Minibinder design against the pyocin activator protein PrtN

Target, PrtN: MKIDTATALLIKYQTPTPLLTEVAQQYFPHIAERELKGRAARQDLPFPVFKIDKSKKAPYYVHLSALAAWIDKQQKAAENDFSAFS

Starting minibinder: SEEERRREFRIFKSELKGFLRASRRARRSARSPQARILLSALIDFLEDVLDLVDKNENVTDEDLRLAKRLVRIFKRNLVLAIKIEKESDDD

Predicted structure:
């Protein structure tokens, strides 16, 4: 069985909607949590994020399918760059 | 054996279809935004995995190990969604 990026992420995170802070530890370790929350509030991340309620303290979540799409897009862009410089 | 692996994989497929039906039913009646979001995401994943399963003709031992992990993940998240919905009704 050939699994895609989204299924691999599901196995890794054990939920289709992990916390943004958990995802960011892997993909944006260079961004401090305060700046991460600011980007989330502005929808200034390369994938959409959401809160379940309107509380200021409520955490942000990520749809894994959207994260997977972003990762696949990065891989395709890198392949195009590799071909252009080869 | 190949026949045992195919039989176990058919059971896995049947379980996924059951989770999909249950998730759709729960989604239709859910009022909690948290439960609805989780169920919508779960349905999308179940549909995608079922498509992968339908196209897999040669079942390996690795496929069966992966199947067992996926069953646990889908079950856990469906149970969680139902719990979230029930607790929101108590508010």
């Amino acid at each position: 069985m050939k699994i895609d990026t989204a299924t691999a992420l599901l196995i890794k995170y054990q939920t289709p909607t992990p916390l943004l802070t958990e995802v960011a530890q892997q993909y944006f370790p260079h961004i401090a949590e305060r700046e991460l929350k600011g980007r989330a509030a502005r929808q200034d991340l390369p994938f959409p994020v959401f809160k379940i309620d309107k509380s200021k303290k409520a955490p942000y979540y990520v749809h894994l399918s959207a994260l997977a799409a972003w990762i696949d897009k990065q891989q395709k862009a890198a392949e195009n760059d590799f071909s252009a410089f080869s | 054996s190949e026949e045992e692996r195919r039989r176990e994989f058919r059971i896995f497929k049947s379980e996924l279809k059951g989770f999909l039906r249950a998730s759709r039913r729960a989604r239709r009646s859910a009022r909690s935004p948290q439960a609805r979001i989780l169920l919508s995401a779960l349905i999308d994943f179940l549909e995608d995995v079922l498509d992968l399963v339908d196209k897999n003709e040669n079942v390996t031992d690795e496929d069966l190990r992966l199947a067992k992990r996926l069953v646990r993940i889908f079950k856990r998240n469906l149970v969680l969604a139902i719990k979230i919905e029930k607790e929101s009704d108590d508010d």

All structures, and all verdicts on whether a mutation helps binding, are computed rather than measured.

Round 1. Consider V53A, in binder helix 2, where the valine only grazes target Met1. It is predicted to improve binding and becomes the parent sequence for the next round. Alanine grazes the same residue, so the contacts do not explain the gain.

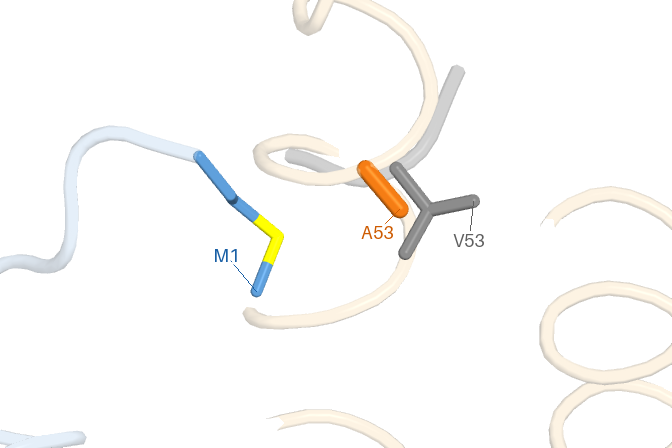
V53A beside target Met1, with the old side chain gray, the new one orange and the target blue. Each close-up shows one of several predicted models, with close polar atoms joined by dashes; the text goes by what most predictions agree on, which may be fewer bonds.

Round 2. L52F and R76K replace a leucine resting on target Met1 and a helix 3 arginine hydrogen-bonded to the backbone of target Gln14. Our model suggests that they hinder recognition, so the parent stays. Phe52 reaches target Met1 and Asp4, but Lys76 loses the hydrogen bond, which may contribute.

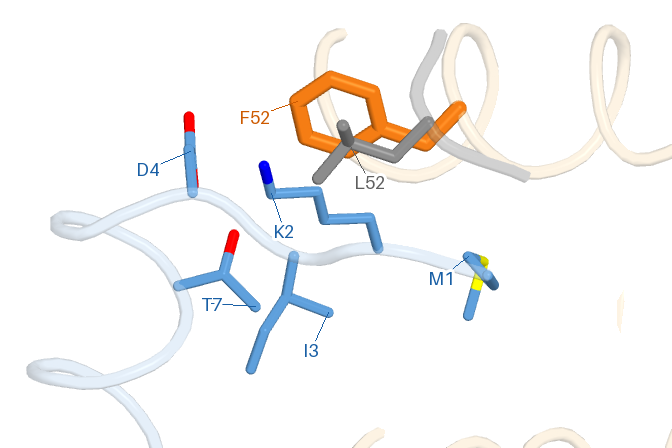
L52F with target Met1, Asp4 and their neighbours.

Round 3. L42R changes a leucine brushing target Pro16, while R76V removes the arginine bonded to target Gln14. This variant is expected to bind far more loosely and is dropped. It finds no reliable binding mode; a charge beside the nonpolar proline ring is one possible cause.

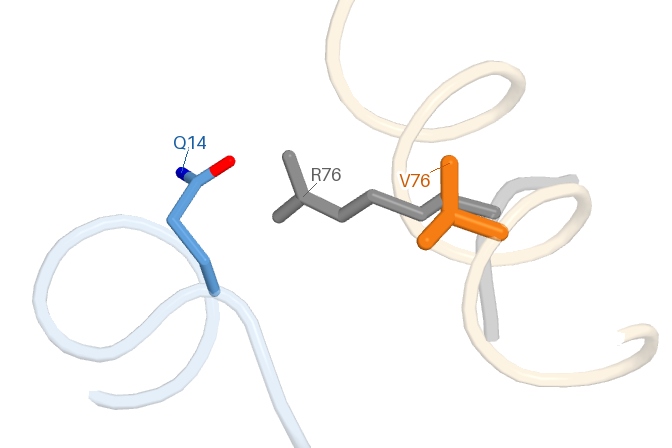
R76V beside target Gln14.

Round 4. L42Y revisits that leucine, together with D44M at a helix 2 aspartate lacking a steady partner. Against the parent sequence, the computed outcome is strongly negative. Tyr42 and Met44 merely skim target Pro16 and Ser65, respectively, and binder Asn77 stops packing against that proline. Perhaps the added bulk holds the surfaces apart.

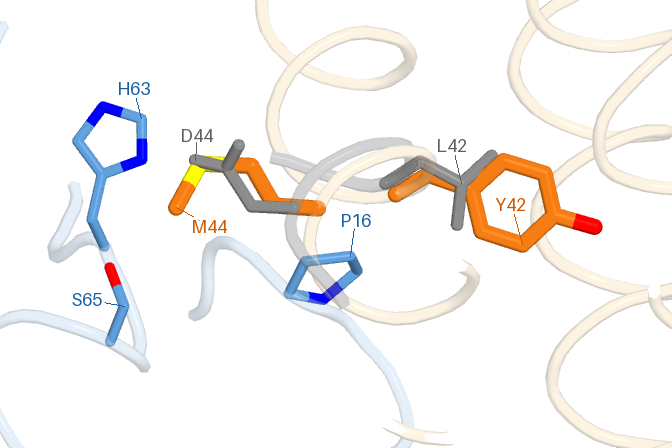
L42Y and D44M with target Pro16, His63 and Ser65.

Round 5. The change is E15I, in helix 1, where the glutamate makes no lasting target contact. The predicted hold is neither tighter nor looser, and the parent stays. Binder Leu42 now packs against target Pro16, but the isoleucine remains outside the interface, probably why it matters little.

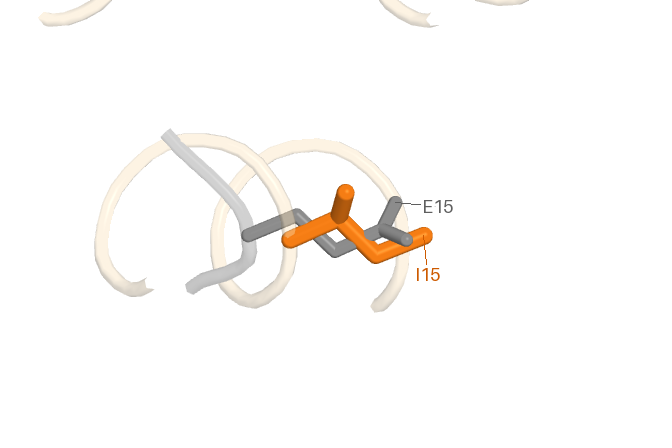
E15I, with no target residue near enough to draw.

Round 6. Next assessed is F74K, replacing a helix 3 ring that lies against target Leu10. Its modelled binding is far weaker than the parent's, and it cannot be placed with confidence. Burying a charged amine against leucine is presumably costly.

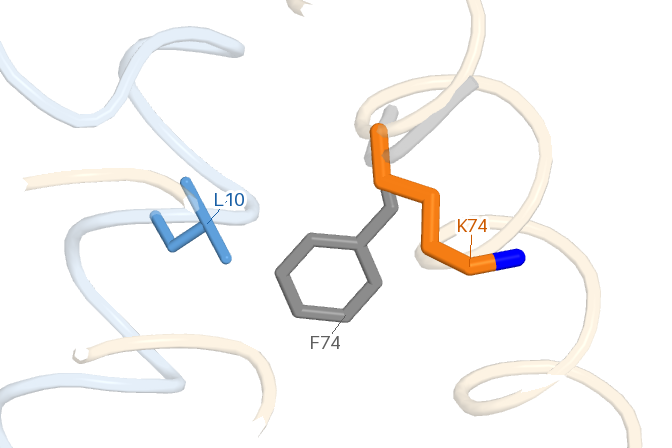
F74K laid onto the parent's pose, beside target Leu10.

Round 7. Consider N77W, at an asparagine that hydrogen-bonds to the backbone of target Gln14 and touches target Pro16. It is predicted to worsen binding greatly. No convincing complex emerges, and I suspect the large indole cannot reproduce that compact polar contact.

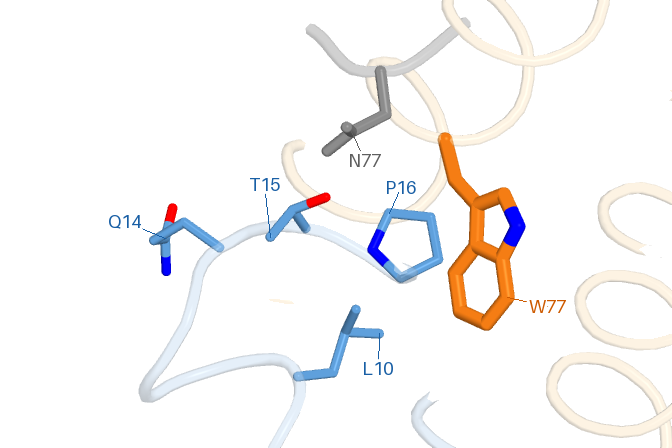
N77W with target Leu10, Gln14, Thr15 and Pro16.

Round 8. D63N alters an aspartate that packs against target Met1 and bonds to its backbone; L70F alters a leucine on target Thr7 and Ile11. Our model suggests that the pair severely hinders recognition. The docking becomes uncertain, and either the lost charge or the larger ring could be responsible.

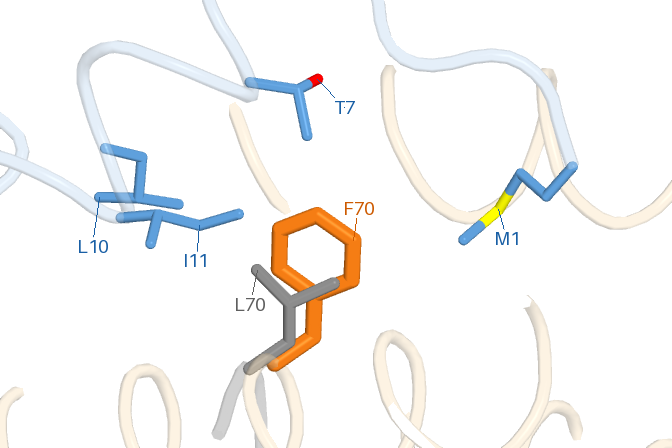
L70F with target Met1, Thr7, Leu10 and Ile11.

Round 9. As for I73E, the original isoleucine nestles among target Leu10, Ile11 and Gln14. The variant is expected to bind far more loosely. It has no dependable pose, plausibly because a carboxylate must shed water to enter this largely hydrophobic patch.

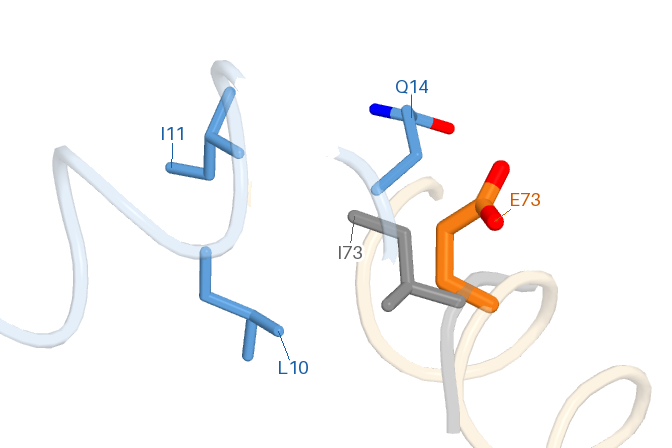
I73E laid onto the parent's pose, with target Leu10, Ile11 and Gln14.

Round 10. F74H returns to the phenylalanine on target Leu10. Computed against the parent sequence, the outcome is negative. Histidine scarcely reaches the leucine, and binder Asn77 loses its packing on target Pro16. Taken with lysine's larger penalty, this suggests the site prefers a sizeable nonpolar group.

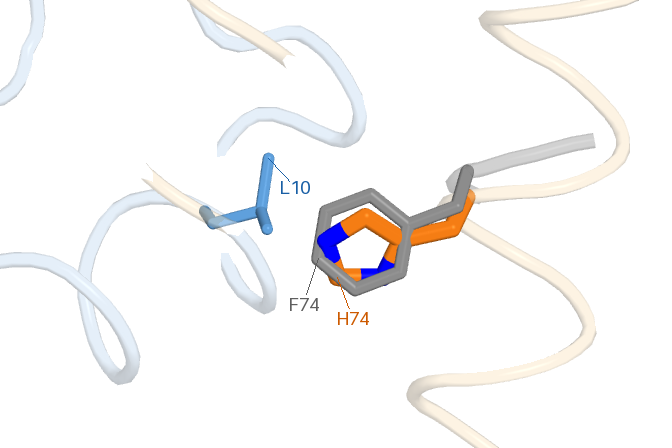
F74H beside target Leu10.

Round 11. The change is N56V, at a binder loop residue leaning on target Met1. The predicted hold is about the same, so it is not kept. Valine preserves the contact, and binder Leu42 gains packing on target Pro16. The amide appears dispensable here.

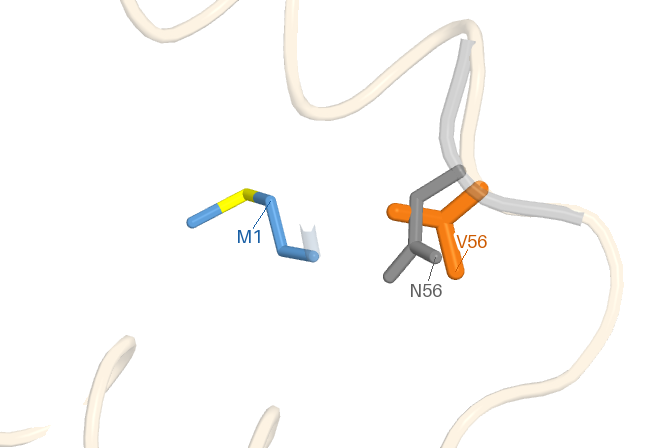
N56V beside target Met1.

Round 12. Here we assess R69K with E87D, both in helix 3; the arginine brushes target Ile11, and the glutamate has no steady partner. Modelled binding is on par with the parent, which stays. Both replacements remain peripheral. Binder Arg76 loses its backbone bond to target Gln14, suggesting that this bond alone does not explain round 2.

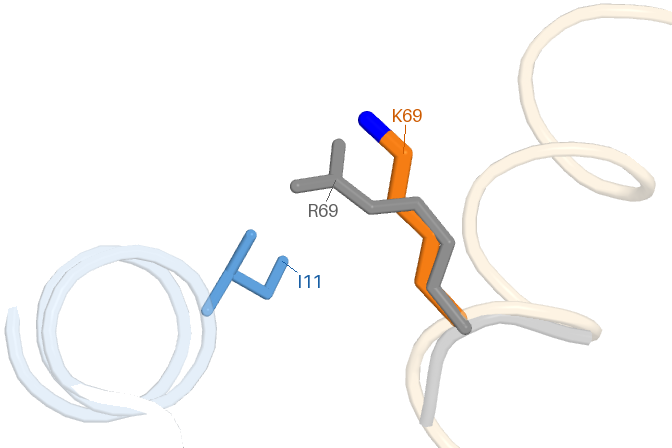
R69K beside target Ile11.

Round 13. Consider A41L with L52H, at helix 2 residues that sit on target Pro16 and Met1, respectively. Together they are predicted to worsen binding sharply, leaving no trustworthy pose. Leucine may crowd the proline, though histidine's share cannot be separated.

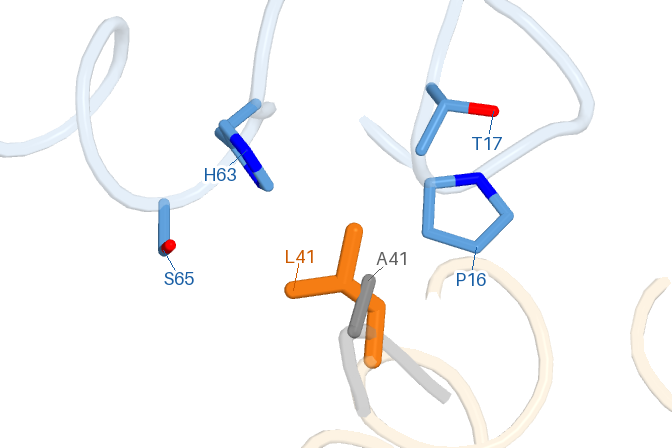
A41L with target Pro16, Thr17, His63 and Ser65.

Round 14. Q34H replaces a helix 2 glutamine packed against Ile52 in a target loop. Our model suggests that it enhances recognition, and it joins V53A in the parent sequence. Histidine keeps the same partner, although binder Arg76 loses its bond to target Gln14. The flat ring may cover the isoleucine better than a flexible glutamine does.

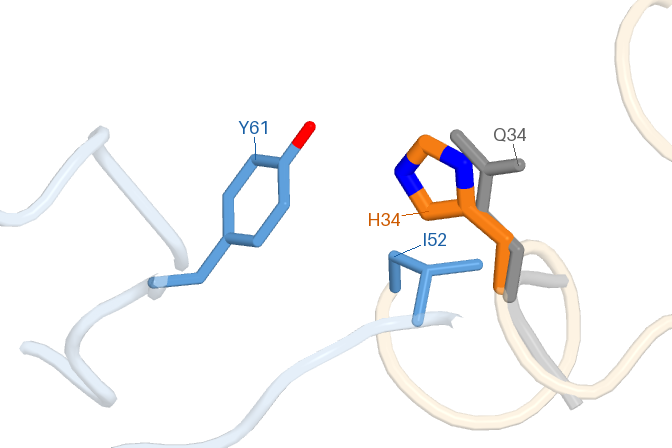
Q34H with target Ile52 and Tyr61.

Round 15. A41T and I73L change the alanine on target Pro16 and the isoleucine among target Leu10, Ile11 and Gln14. The variant is expected to bind far more loosely than the new parent, and its placement is unresolved. Both substitutions are modest, so at least one site probably demands a precise shape.

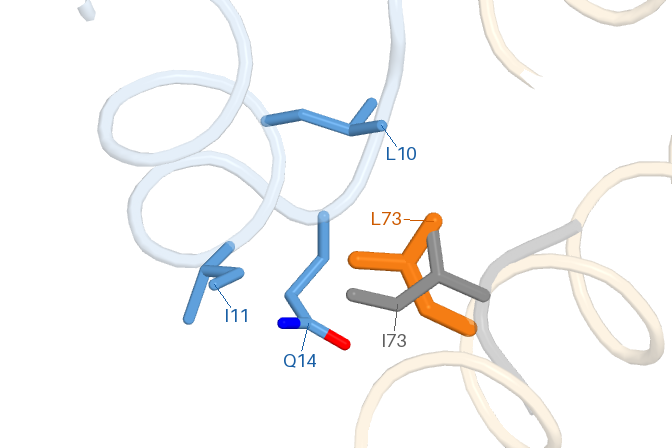
I73L with target Leu10, Ile11 and Gln14.

Round 16. S14A, at a helix 1 serine without steady target contact, accompanies L52Q, at the leucine on target Met1. The computed outcome is negative. Ala14 stays uninvolved, and Gln52 only skims target Met1 and Lys2. Binder Leu66 gains target Ile3 while binder Leu70 loses target Ile11, so the cost may lie in poorer hydrophobic packing overall.

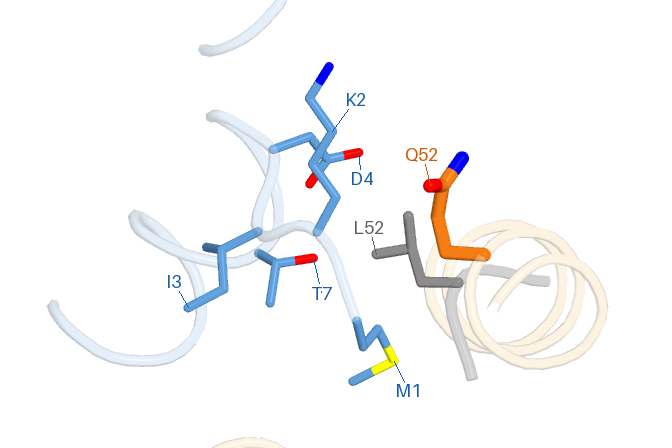
L52Q with target Met1, Lys2 and their neighbours.

Round 17. The changes are F45S and D51G, in helix 2. The phenylalanine contacts target Ala6, Leu10, Pro16 and Leu64, while the aspartate has no steady partner. The predicted hold is tighter, and both enter the parent sequence. Ser45 only grazes target Leu10 and Pro16, but binder Leu52 gains target Ile3 and Asp4, and binder Leu70 gains target Thr7. Removing the ring may let the helices settle closer, though neither mutation is tested alone.

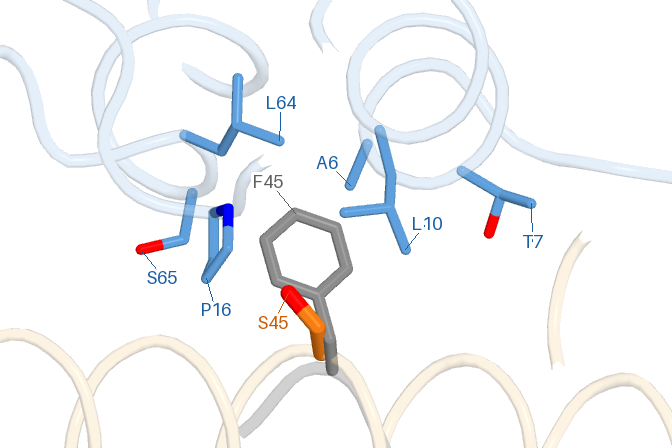
F45S with target Ala6, Thr7, Leu10, Pro16, Leu64 and Ser65.

Round 18. Now assessed is D48N, at an aspartate that hydrogen-bonds to target Thr7 but lies near the like charge of target Asp4. Modelled binding is on par with the parent, which is retained. Asparagine bonds to both residues and removes the repulsion; solvent exposure might explain why this buys so little.

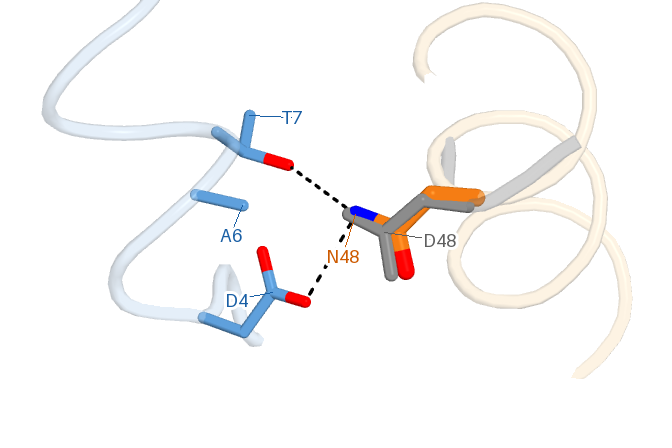
D48N with target Asp4, Ala6 and Thr7.

Round 19. Consider L52Q alone, where the leucine now covers target Met1, Ile3 and Asp4. It is predicted to leave binding much as it is, and is not adopted. Glutamine packs against target Ile3 and Asp4 and hydrogen-bonds to the latter's backbone and to target Thr7, which loses its bond to binder Asp48. Polar contacts may offset the lost packing. Round 16 has a different parent and includes S14A, so either could account for the contrast.

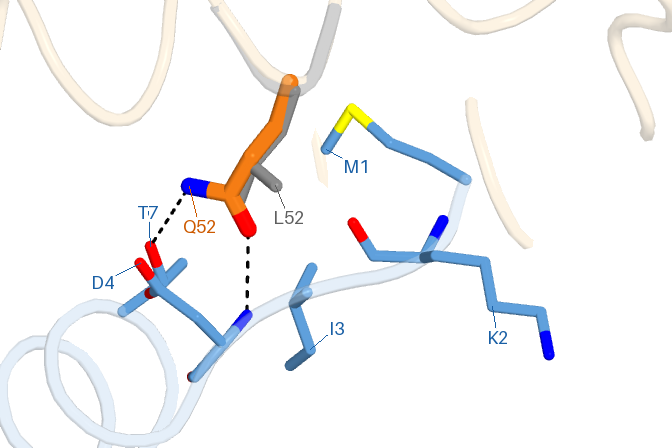
L52Q with target Ile3, Asp4, Thr7 and their neighbours.

The best design is that of round 17, carrying Q34H, F45S, D51G and V53A. It is predicted to bind far better than the starting design, through a confidently modelled interface.

Final sequence: SEEERRREFRIFKSELKGFLRASRRARRSARSPHARILLSALIDSLEDVLGLADKNENVTDEDLRLAKRLVRIFKRNLVLAIKIEKESDDD

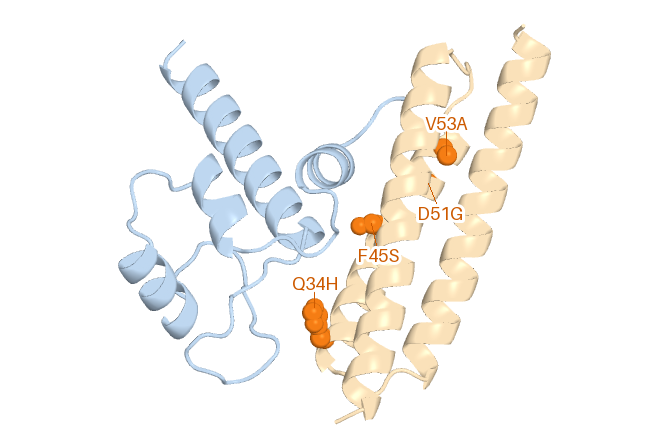
The final complex, with the target pale blue, the binder pale orange and the side chains that differ from the start as orange spheres.

The predictions favor a largely hydrophobic face on binder helices 2 and 3. Ile73 and Phe74 cover target Leu10; Leu52, Leu66 and Leu70 meet the target's N-terminal stretch; Leu38, Ala41 and Leu42 surround target Pro16; and Ile37 and His34 rest on target Phe50 and Ile52, respectively. They also favor keeping Asp63 and Asn77, which bond to the backbone of target Met1 and Gln14, and a small residue at binder position 41, though the evidence for 41 and 63 comes only from paired mutations.

Elsewhere on the binder, they prefer histidine at 34, alanine at 53, and serine at 45 together with glycine at 51, while tolerating Asn48, Val56 and, in the final background, Gln52. They disfavor glutamate at 73, polar or charged groups at 74, a bulky ring at 77, and the pairs that enlarge 41 or 42 beside target Pro16. The fit of the whole face seems to matter more than how much any one side chain touches.